The binder covers an arginine-rich surface of helices and loops on a HEAT repeat domain-containing protein from Rhodothermales. All structures and binding effects described here come from computation, not from experiments.

Target: MHPLHLRLADSTRGPIGAARDVAAEIAHDSDAFAVVVDGLAHPDEGGRNRSAWALDVATRSYPRRLAPHADALLAVAEADRNGGMLRRLLPSLLSRVPLTPTQARHVTDWALGILDRSRMADQANLLSALAAVALAHPDLAPGIVPRIHVALDHPAPSVRARARRLCARLDRRGLLPDS

Starting binder: MKFEFDDDDISDDELFAMWARLNDHIDRKPKDGKKMSDDEADKYDERIEKIEDAFYEDPREFVREVIKLIDD

Predicted complex (target, then binder):
Amino acid sequence: MHPLHLRLADSTRGPIGAARDVAAEIAHDSDAFAVVVDGLAHPDEGGRNRSAWALDVATRSYPRRLAPHADALLAVAEADRNGGMLRRLLPSLLSRVPLTPTQARHVTDWALGILDRSRMADQANLLSALAAVALAHPDLAPGIVPRIHVALDHPAPSVRARARRLCARLDRRGLLPDS
Amino acid sequence: MKFEFDDDDISDDELFAMWARLNDHIDRKPKDGKKMSDDEADKYDERIEKIEDAFYEDPREFVREVIKLIDD
């Protein structure tokens, strides 16, 4: 097993220590970065979660590092059955990556496919990922925007607030149709 | 019941349990017959985002803030 995977699975340092250190180490090392991406499929849930967190930290300033890994992130998202930390972080990671048109359609289909059966907290992040796709790929906006618009009346306040913010962004870019 | 914050480590189990409690709080049904106003929902979402940012930056602050949110 790769040393990075052993460190990310190790829970004895506390919940964040190894993930933050690993994030710093992979920021400028493409090979190590790819190893941590593989950690998203780690057999241990702690290892998967700390891998996702390390990627989240490492890519806040350099999201383009995710671009070669978009298909791998999607494969992990599609395989996730539990909706834990991965379900919360993967929409955020996918929203940062510059996607090809084909990848953007896959992210859209995945996010729309799980939206209504996800927890409300995850729904808010899925809507953000969908809006990011619409902003970067305007041809997909007609399939996305109605689902964000429906969320303006969602019973969960976090989902409504997110939908309002996303609609404002889409409107500023001319992607929100006149009602 | 509440998690007490020490100077020591937060275990993975404690962190993930608190994250699950945050998500349960977000998922809860509105109080009987009452719906948050748009302004209340905006403040709630902003508070949630700040708490989630602490998860990545300061897990001790994250745990403390989730406990405060749930106790409100």
């Amino acid at each position: 097993m790769h040393p990075l995977h052993l460190r990310l699975a190790d829970s004895t340092r506390g919940p964040i220590g190894a993930a933050r250190d690993v994030a710093a180490e992979i920021a400028h090392d493409s090979d190590a970065f790819a190893v941590v991406v593989d950690g998203l499929a780690h057999p241990d849930e702690g290892g998967r979660n700390r891998s996702a967190w390390a990627l989240d930290v490492a890519t806040r300033s350099y999201p383009r590092r995710l671009a070669p890994h978009a298909d791998a992130l999607l494969a992990v998202a599609e395989a996730d059955r539990n909706g834990g930390m991965l379900r919360r972080l993967l929409p955020s990671l996918l929203s940062r990556v510059p996607l090809t048109p084909t990848q953007a359609r896959h992210v859209t289909d995945w996010a729309l496919g799980i939206l209504d059966r996800s927890r409300m907290a995850d729904q808010a992040n899925l809507l953000s990922a969908l809006a990011a796709v619409a902003l970067a790929h305007p041809d997909l906006a007609p399939g996305i925007v109605p689902r964000i618009h429906v969320a303006l009346d969602h019973p969960a306040p976090s989902v409504r607030a997110r939908a309002r913010r996303l609609c404002a962004r889409l409107d500023r870019r001319g992607l929100l149709p006149d009602s | 019941m509440k998690f007490e914050f020490d100077d020591d480590d937060i275990s993975d189990d404690e962190l993930f349990a608190m994250w699950a409690r945050l998500n349960d709080h977000i998922d809860r049904k509105p109080k009987d017959g009452k719906k948050m106003s748009d302004d209340e929902a905006d403040k709630y979402d902003e508070r949630i985002e700040k708490i989630e940012d602490a998860f990545y930056e300061d897990p001790r602050e994250f745990v403390r803030e989730v406990i405060k949110l749930i106790d409100d």

Each variant is made from the running best and compared with it. Substitutions are always in the binder.

## Variant 1

Problem: Binder Leu15 rests on target Pro15, while binder Tyr56 lies against target Trp53, Asp56, Arg60 and Leu89. What do L15F and Y56M do together?

Solution: Predicted affinity increases, and both are kept. Phe15 adds target Trp53, the only one of those four partners that Met56 retains. Aromatic packing may explain the gain, but neither substitution is isolated.

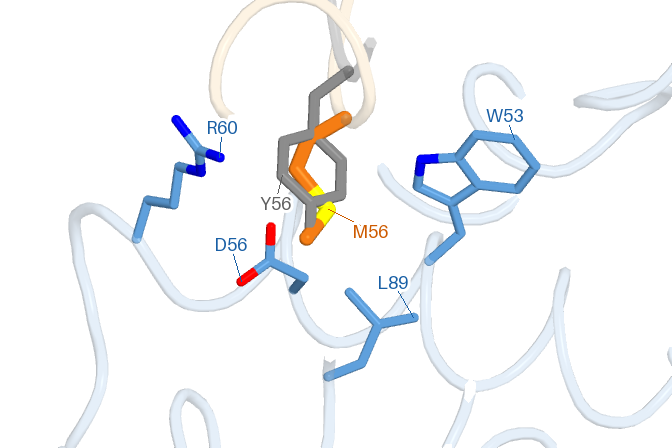
Y56M near target Trp53 and Arg60, with the old side chain gray, the new one orange and target residues blue. Here and below, any dashes link polar atoms that lie close in one sampled model; the discussion ignores those that don't recur across predictions.

## Variant 2

Problem: Binder Asp39 has no lasting target contact, and Phe55 touches target Trp53 and Met85. How do D39E and F55M fare?

Solution: The variant ranks higher and becomes the running best. Glu39 remains free, Met55 keeps only target Met85, and binder Pro59 gains target Pro15. These contacts offer no clear explanation.

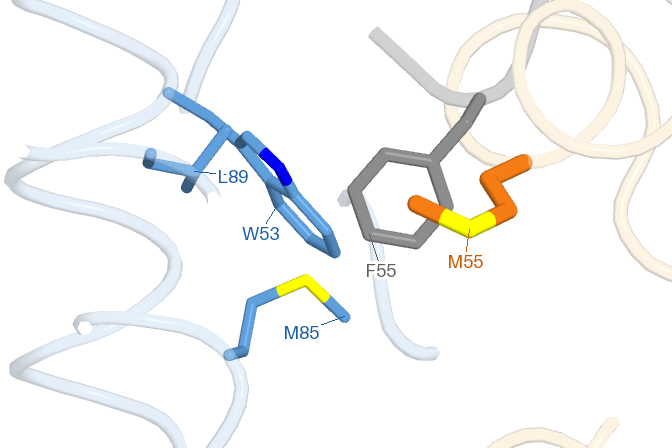
F55M beside target Trp53, Met85 and Leu89.

## Variant 3

Problem: Binder Lys35, in a loop, has no steady partner. Does K35R matter?

Solution: Predicted binding is about the same, so Lys35 stays. The arginine forms a salt bridge with target Asp153 but lies against the positive target Arg160, so attraction and repulsion may cancel.

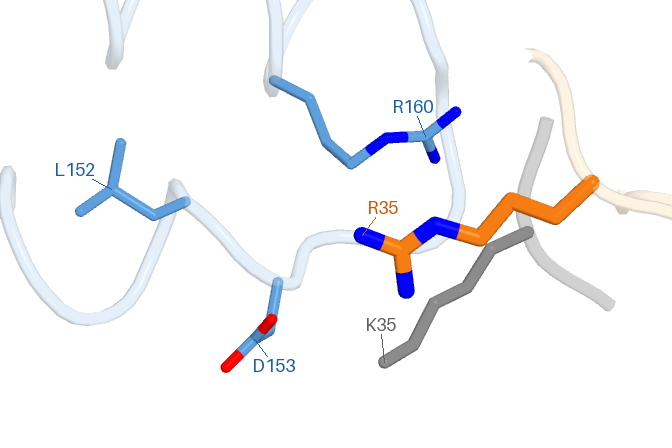
K35R near target Leu152, Asp153 and Arg160.

## Variant 4

Problem: Binder Ile26 contacts target Met120 and Ala121. Binder Met56 touches target Trp53 and hydrogen-bonds through its backbone to target Arg20. What follows from I26A with M56P?

Solution: Predicted affinity decreases sharply, and both are dropped. No reliable bound arrangement emerges. Proline may distort the second helix while alanine removes packing.

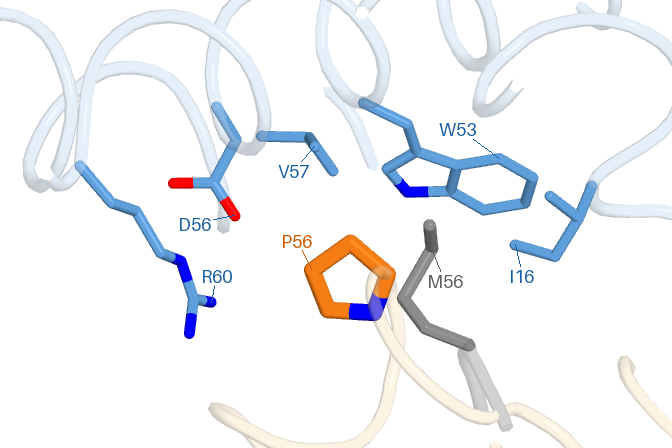
M56P with target Ile16, Trp53 and Val57.

## Variant 5

Problem: Binder Asp27 pairs with target Arg119 and hydrogen-bonds to the target Met120 backbone. Binder Met36 touches target Pro157, its backbone bonding to target Arg160. What about D27P and M36F?

Solution: The pair is predicted to impair binding and is discarded. Both new residues touch target Pro157, but those polar links vanish and neighboring contacts rearrange. Lost bonds or proline strain in the first helix could be responsible.

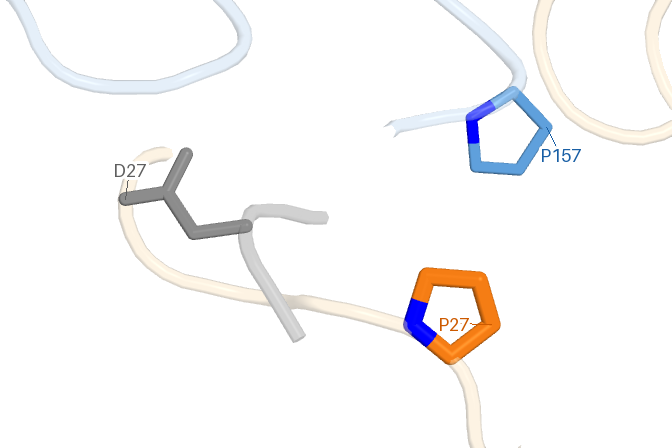
D27P near target Pro157, with the old binder laid onto the new pose.

## Variant 6

Problem: Binder Ile10 grazes target Gly14 and Pro15, and binder Ile26 sits against target Met120 and Ala121. How does I10Y with I26A compare?

Solution: It ranks lower and is set aside. Tyr10 only skims target Pro15, and Ala26 hardly reaches target Met120 and Ala156. Lost hydrophobic packing is a plausible cause, though the tyrosine may contribute.

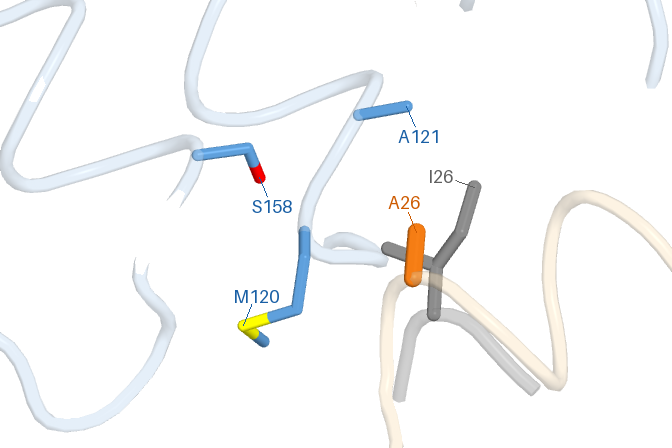
I26A beside target Met120, Ala121 and Ser158.

## Variant 7

Problem: Binder Met56 leans on target Trp53, with its backbone bonded to target Arg20. What does M56L do alone?

Solution: Predicted affinity is essentially unchanged, and Met56 remains. Leucine keeps the Trp53 contact without the backbone bond, suggesting that either hydrophobic side chain serves.

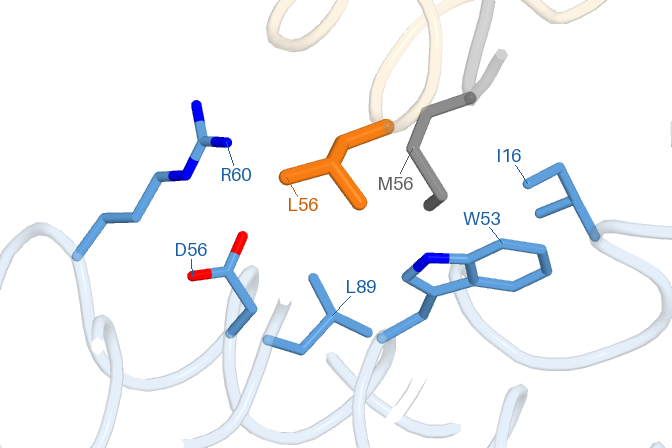
M56L near target Ile16, Trp53 and Leu89.

## Variant 8

Problem: Binder Lys29 has no regular target contact, while Met56 still meets target Trp53 and Arg20. What happens with K29E and M56F?

Solution: The variant ranks about level, so neither is adopted. Glu29 touches target Ala156 and Pro157 and hydrogen-bonds to target Ser158. Phe56 touches target Trp53 and Leu89 but loses the Arg20 bond. Extra contacts need not bring a predicted gain.

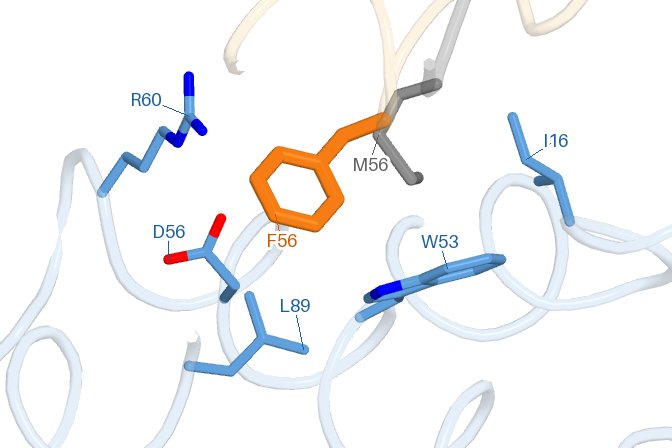
M56F near target Trp53, Arg60 and Leu89.

## Variant 9

Problem: Binder Asp45 touches target Ser158 and Ala161 and forms a salt bridge with target Arg165. Binder Asp53 has no steady partner. What do D45L and D53A bring?

Solution: They are predicted to stabilize the complex, and both carry forward. Ala53 stays free, while Leu45 nestles against target Ala161, Arg162 and Arg165. Arginine has a hydrocarbon stem beneath its charged tip, which probably suits leucine.

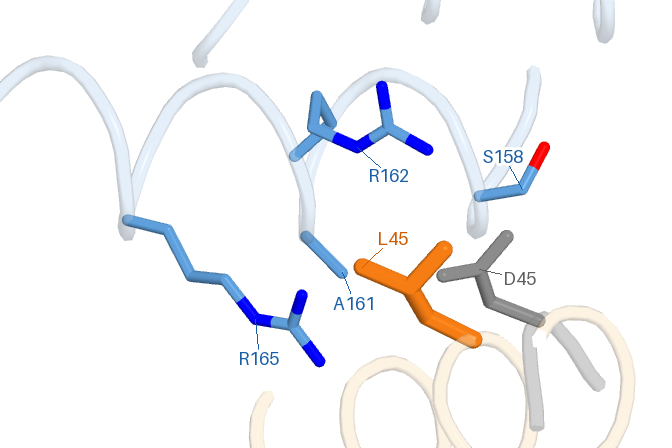
D45L among target Ser158, Ala161, Arg162 and Arg165.

## Variant 10

Problem: Binder Leu45 covers target Ala161, Arg162 and Arg165, and binder Glu49 pairs with that same Arg165. How do L45I and E49A fare?

Solution: Predicted binding is much weaker, and both are dropped. Ile45 touches target Ser158 and Ala161 but neither arginine, and Ala49 loses the salt bridge. Releasing both holds on the arginines probably hurts, though each substitution's share is unknown.

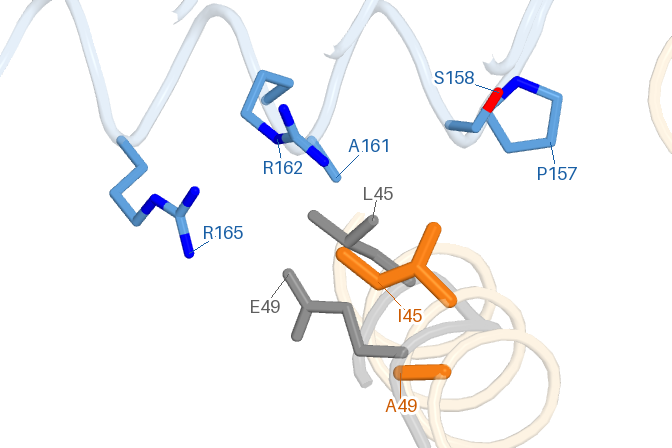
L45I and E49A near target Ala161, Arg162 and Arg165.

## Variant 11

Problem: Binder Leu45 lies on target Ala161, Arg162 and Arg165. What does restoring aspartate with L45D do?

Solution: Predicted affinity decreases, so Leu45 stays. Asp45 forms salt bridges with both arginines, yet packing on them appears more valuable, perhaps because burying a charge costs it contact with water. This single substitution supports crediting leucine in variant 9.

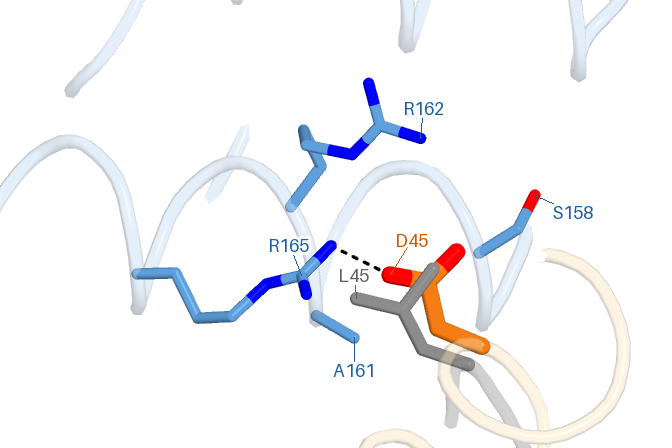
L45D facing target Ala161, Arg162 and Arg165.

## Variant 12

Problem: Binder Leu45 has those same partners, and the backbone of binder Glu57 bonds to target Arg20. What about L45Y with E57A?

Solution: Predicted binding holds steady, and the running best stands. Tyr45 keeps leucine's partners and adds a hydrogen bond to target Arg162, while Ala57 only brushes target Arg20. Binder Asp42 and Glu46 replace Glu49 in pairing with target Arg165. Preserved packing may explain the tie.

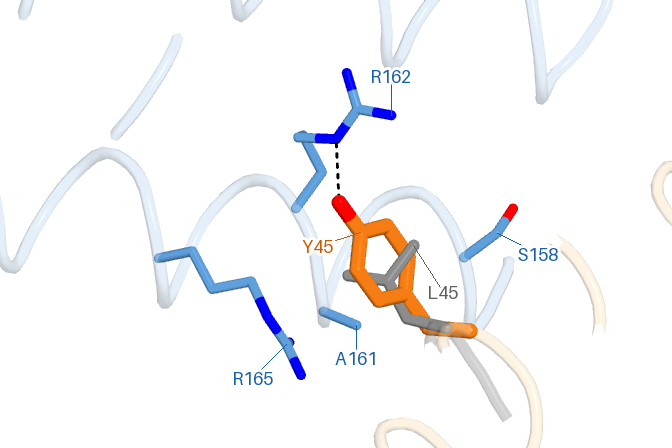
L45Y against target Ala161, Arg162 and Arg165.

## Variant 13

Problem: Binder Tyr44 rests on target Pro157 and Ser158. Binder Met56 here touches target Ile16, Trp53 and Val57 and bonds to target Arg20. How do Y44N and M56L compare?

Solution: They are predicted to destabilize the complex and are not kept. Asn44 scarcely reaches tyrosine's partners, while Leu56 retains only target Trp53 and Arg20. Since M56L alone is neutral, losing the aromatic ring is the likelier cause.

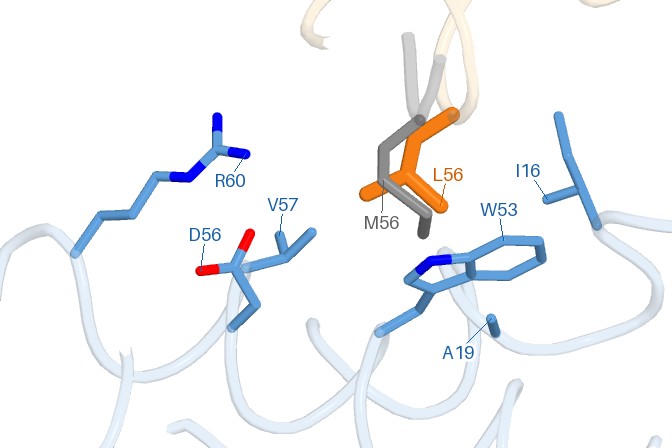
M56L near target Ile16, Trp53 and Val57.

## Variant 14

Problem: Binder Pro30, in the first helix, makes glancing contact with target Pro155. What does P30A do?

Solution: It is predicted to improve binding and joins the running best. Ala30 settles on target Pro155 and Ala156, and binder Lys29 gains target Pro157, though binder Ile26 loses target Ala121. Removing proline's backbone constraint may let the helix fit this loop more closely.

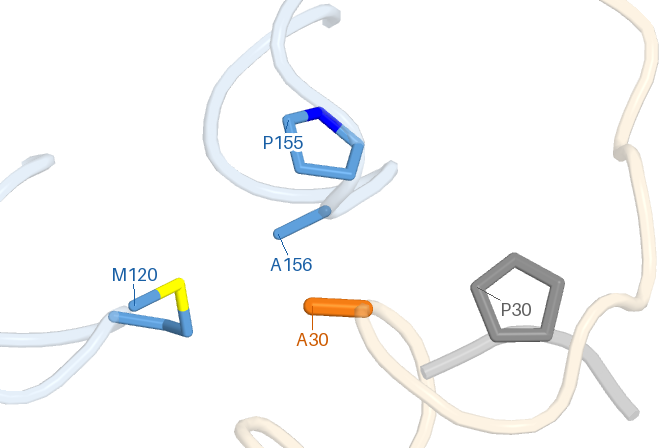
P30A near target Pro155 and Ala156, with the old binder laid onto the new pose.

## Variant 15

Problem: Binder Glu52 forms a salt bridge with target Arg88. What is the effect of E52R?

Solution: Predicted binding is weaker, so Glu52 remains. Arg52 puts a positive charge against target Arg88, and binder Asn23 loses its hydrogen bond to that residue. Repulsion replacing attraction is the likely reason.

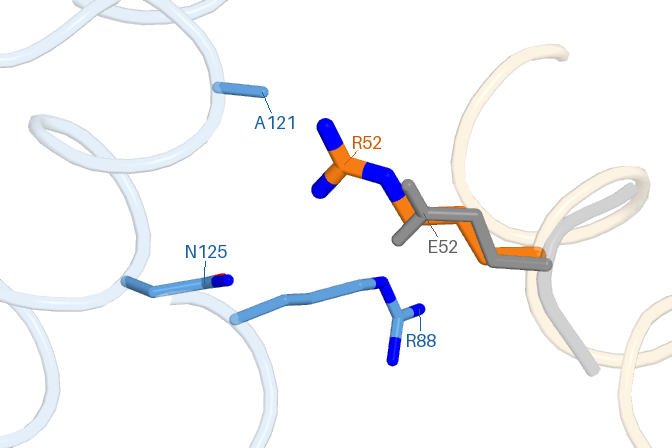
E52R near target Arg88, Ala121 and Asn125.

## Variant 16

Problem: Binder Trp19 lies against target Met85 and Arg88. How does W19F fare?

Solution: It ranks about the same, and Trp19 stays. Phe19 keeps both partners and adds target Gly84, so a smaller aromatic ring seems sufficient.

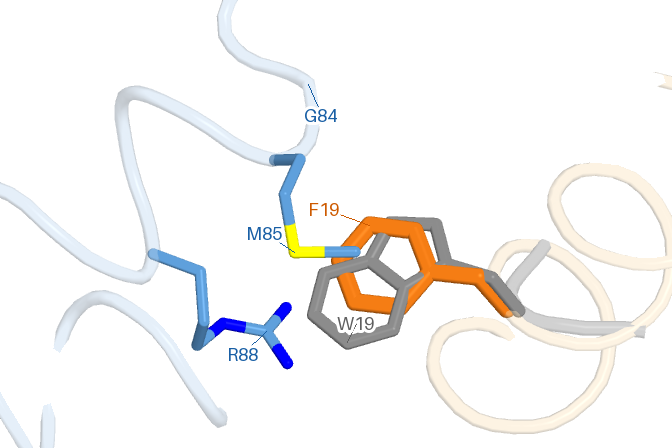
W19F against target Gly84, Met85 and Arg88.

## What the target wants

The overall best is variant 14, which carries L15F, P30A, D39E, D45L, D53A, F55M and Y56M. It ranks far higher than the start, and its interface is predicted with confidence.

Final binder: MKFEFDDDDISDDEFFAMWARLNDHIDRKAKDGKKMSDEEADKYLERIEKIEAAMMEDPREFVREVIKLIDD

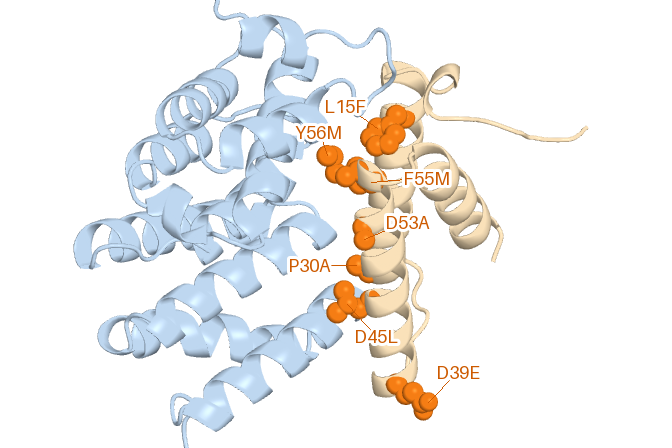
The final complex, with the target pale blue, the binder pale orange and side chains that differ from the start as orange spheres.

The predictions favor hydrophobic packing bordered by acidic residues. Binder Phe15 and Met56 cover target Trp53, while binder Trp19 and Met55 cover target Met85. Position 19 tolerates phenylalanine, and position 56 leucine. Further along, the predictions favor alanine at 30 against target Pro155 and Ala156, probably tyrosine at 44 against target Pro157, and leucine over aspartate at 45 against target Arg162 and Arg165.

Binder Glu52 should stay acidic opposite target Arg88. The modelled complex also pairs binder Asp24 and Asp27 with target Arg119, binder Asp38 and Asp42 with target Arg164, and binder Glu49 with target Arg162 and Arg165, although none of these is tested alone.

The predictions argue against a positive charge at 52 and proline at 30. On the weaker evidence of paired substitutions, they also discourage proline at 27 or 56, shrinking Ile26 or Tyr44, and combining isoleucine at 45 with the loss of Glu49.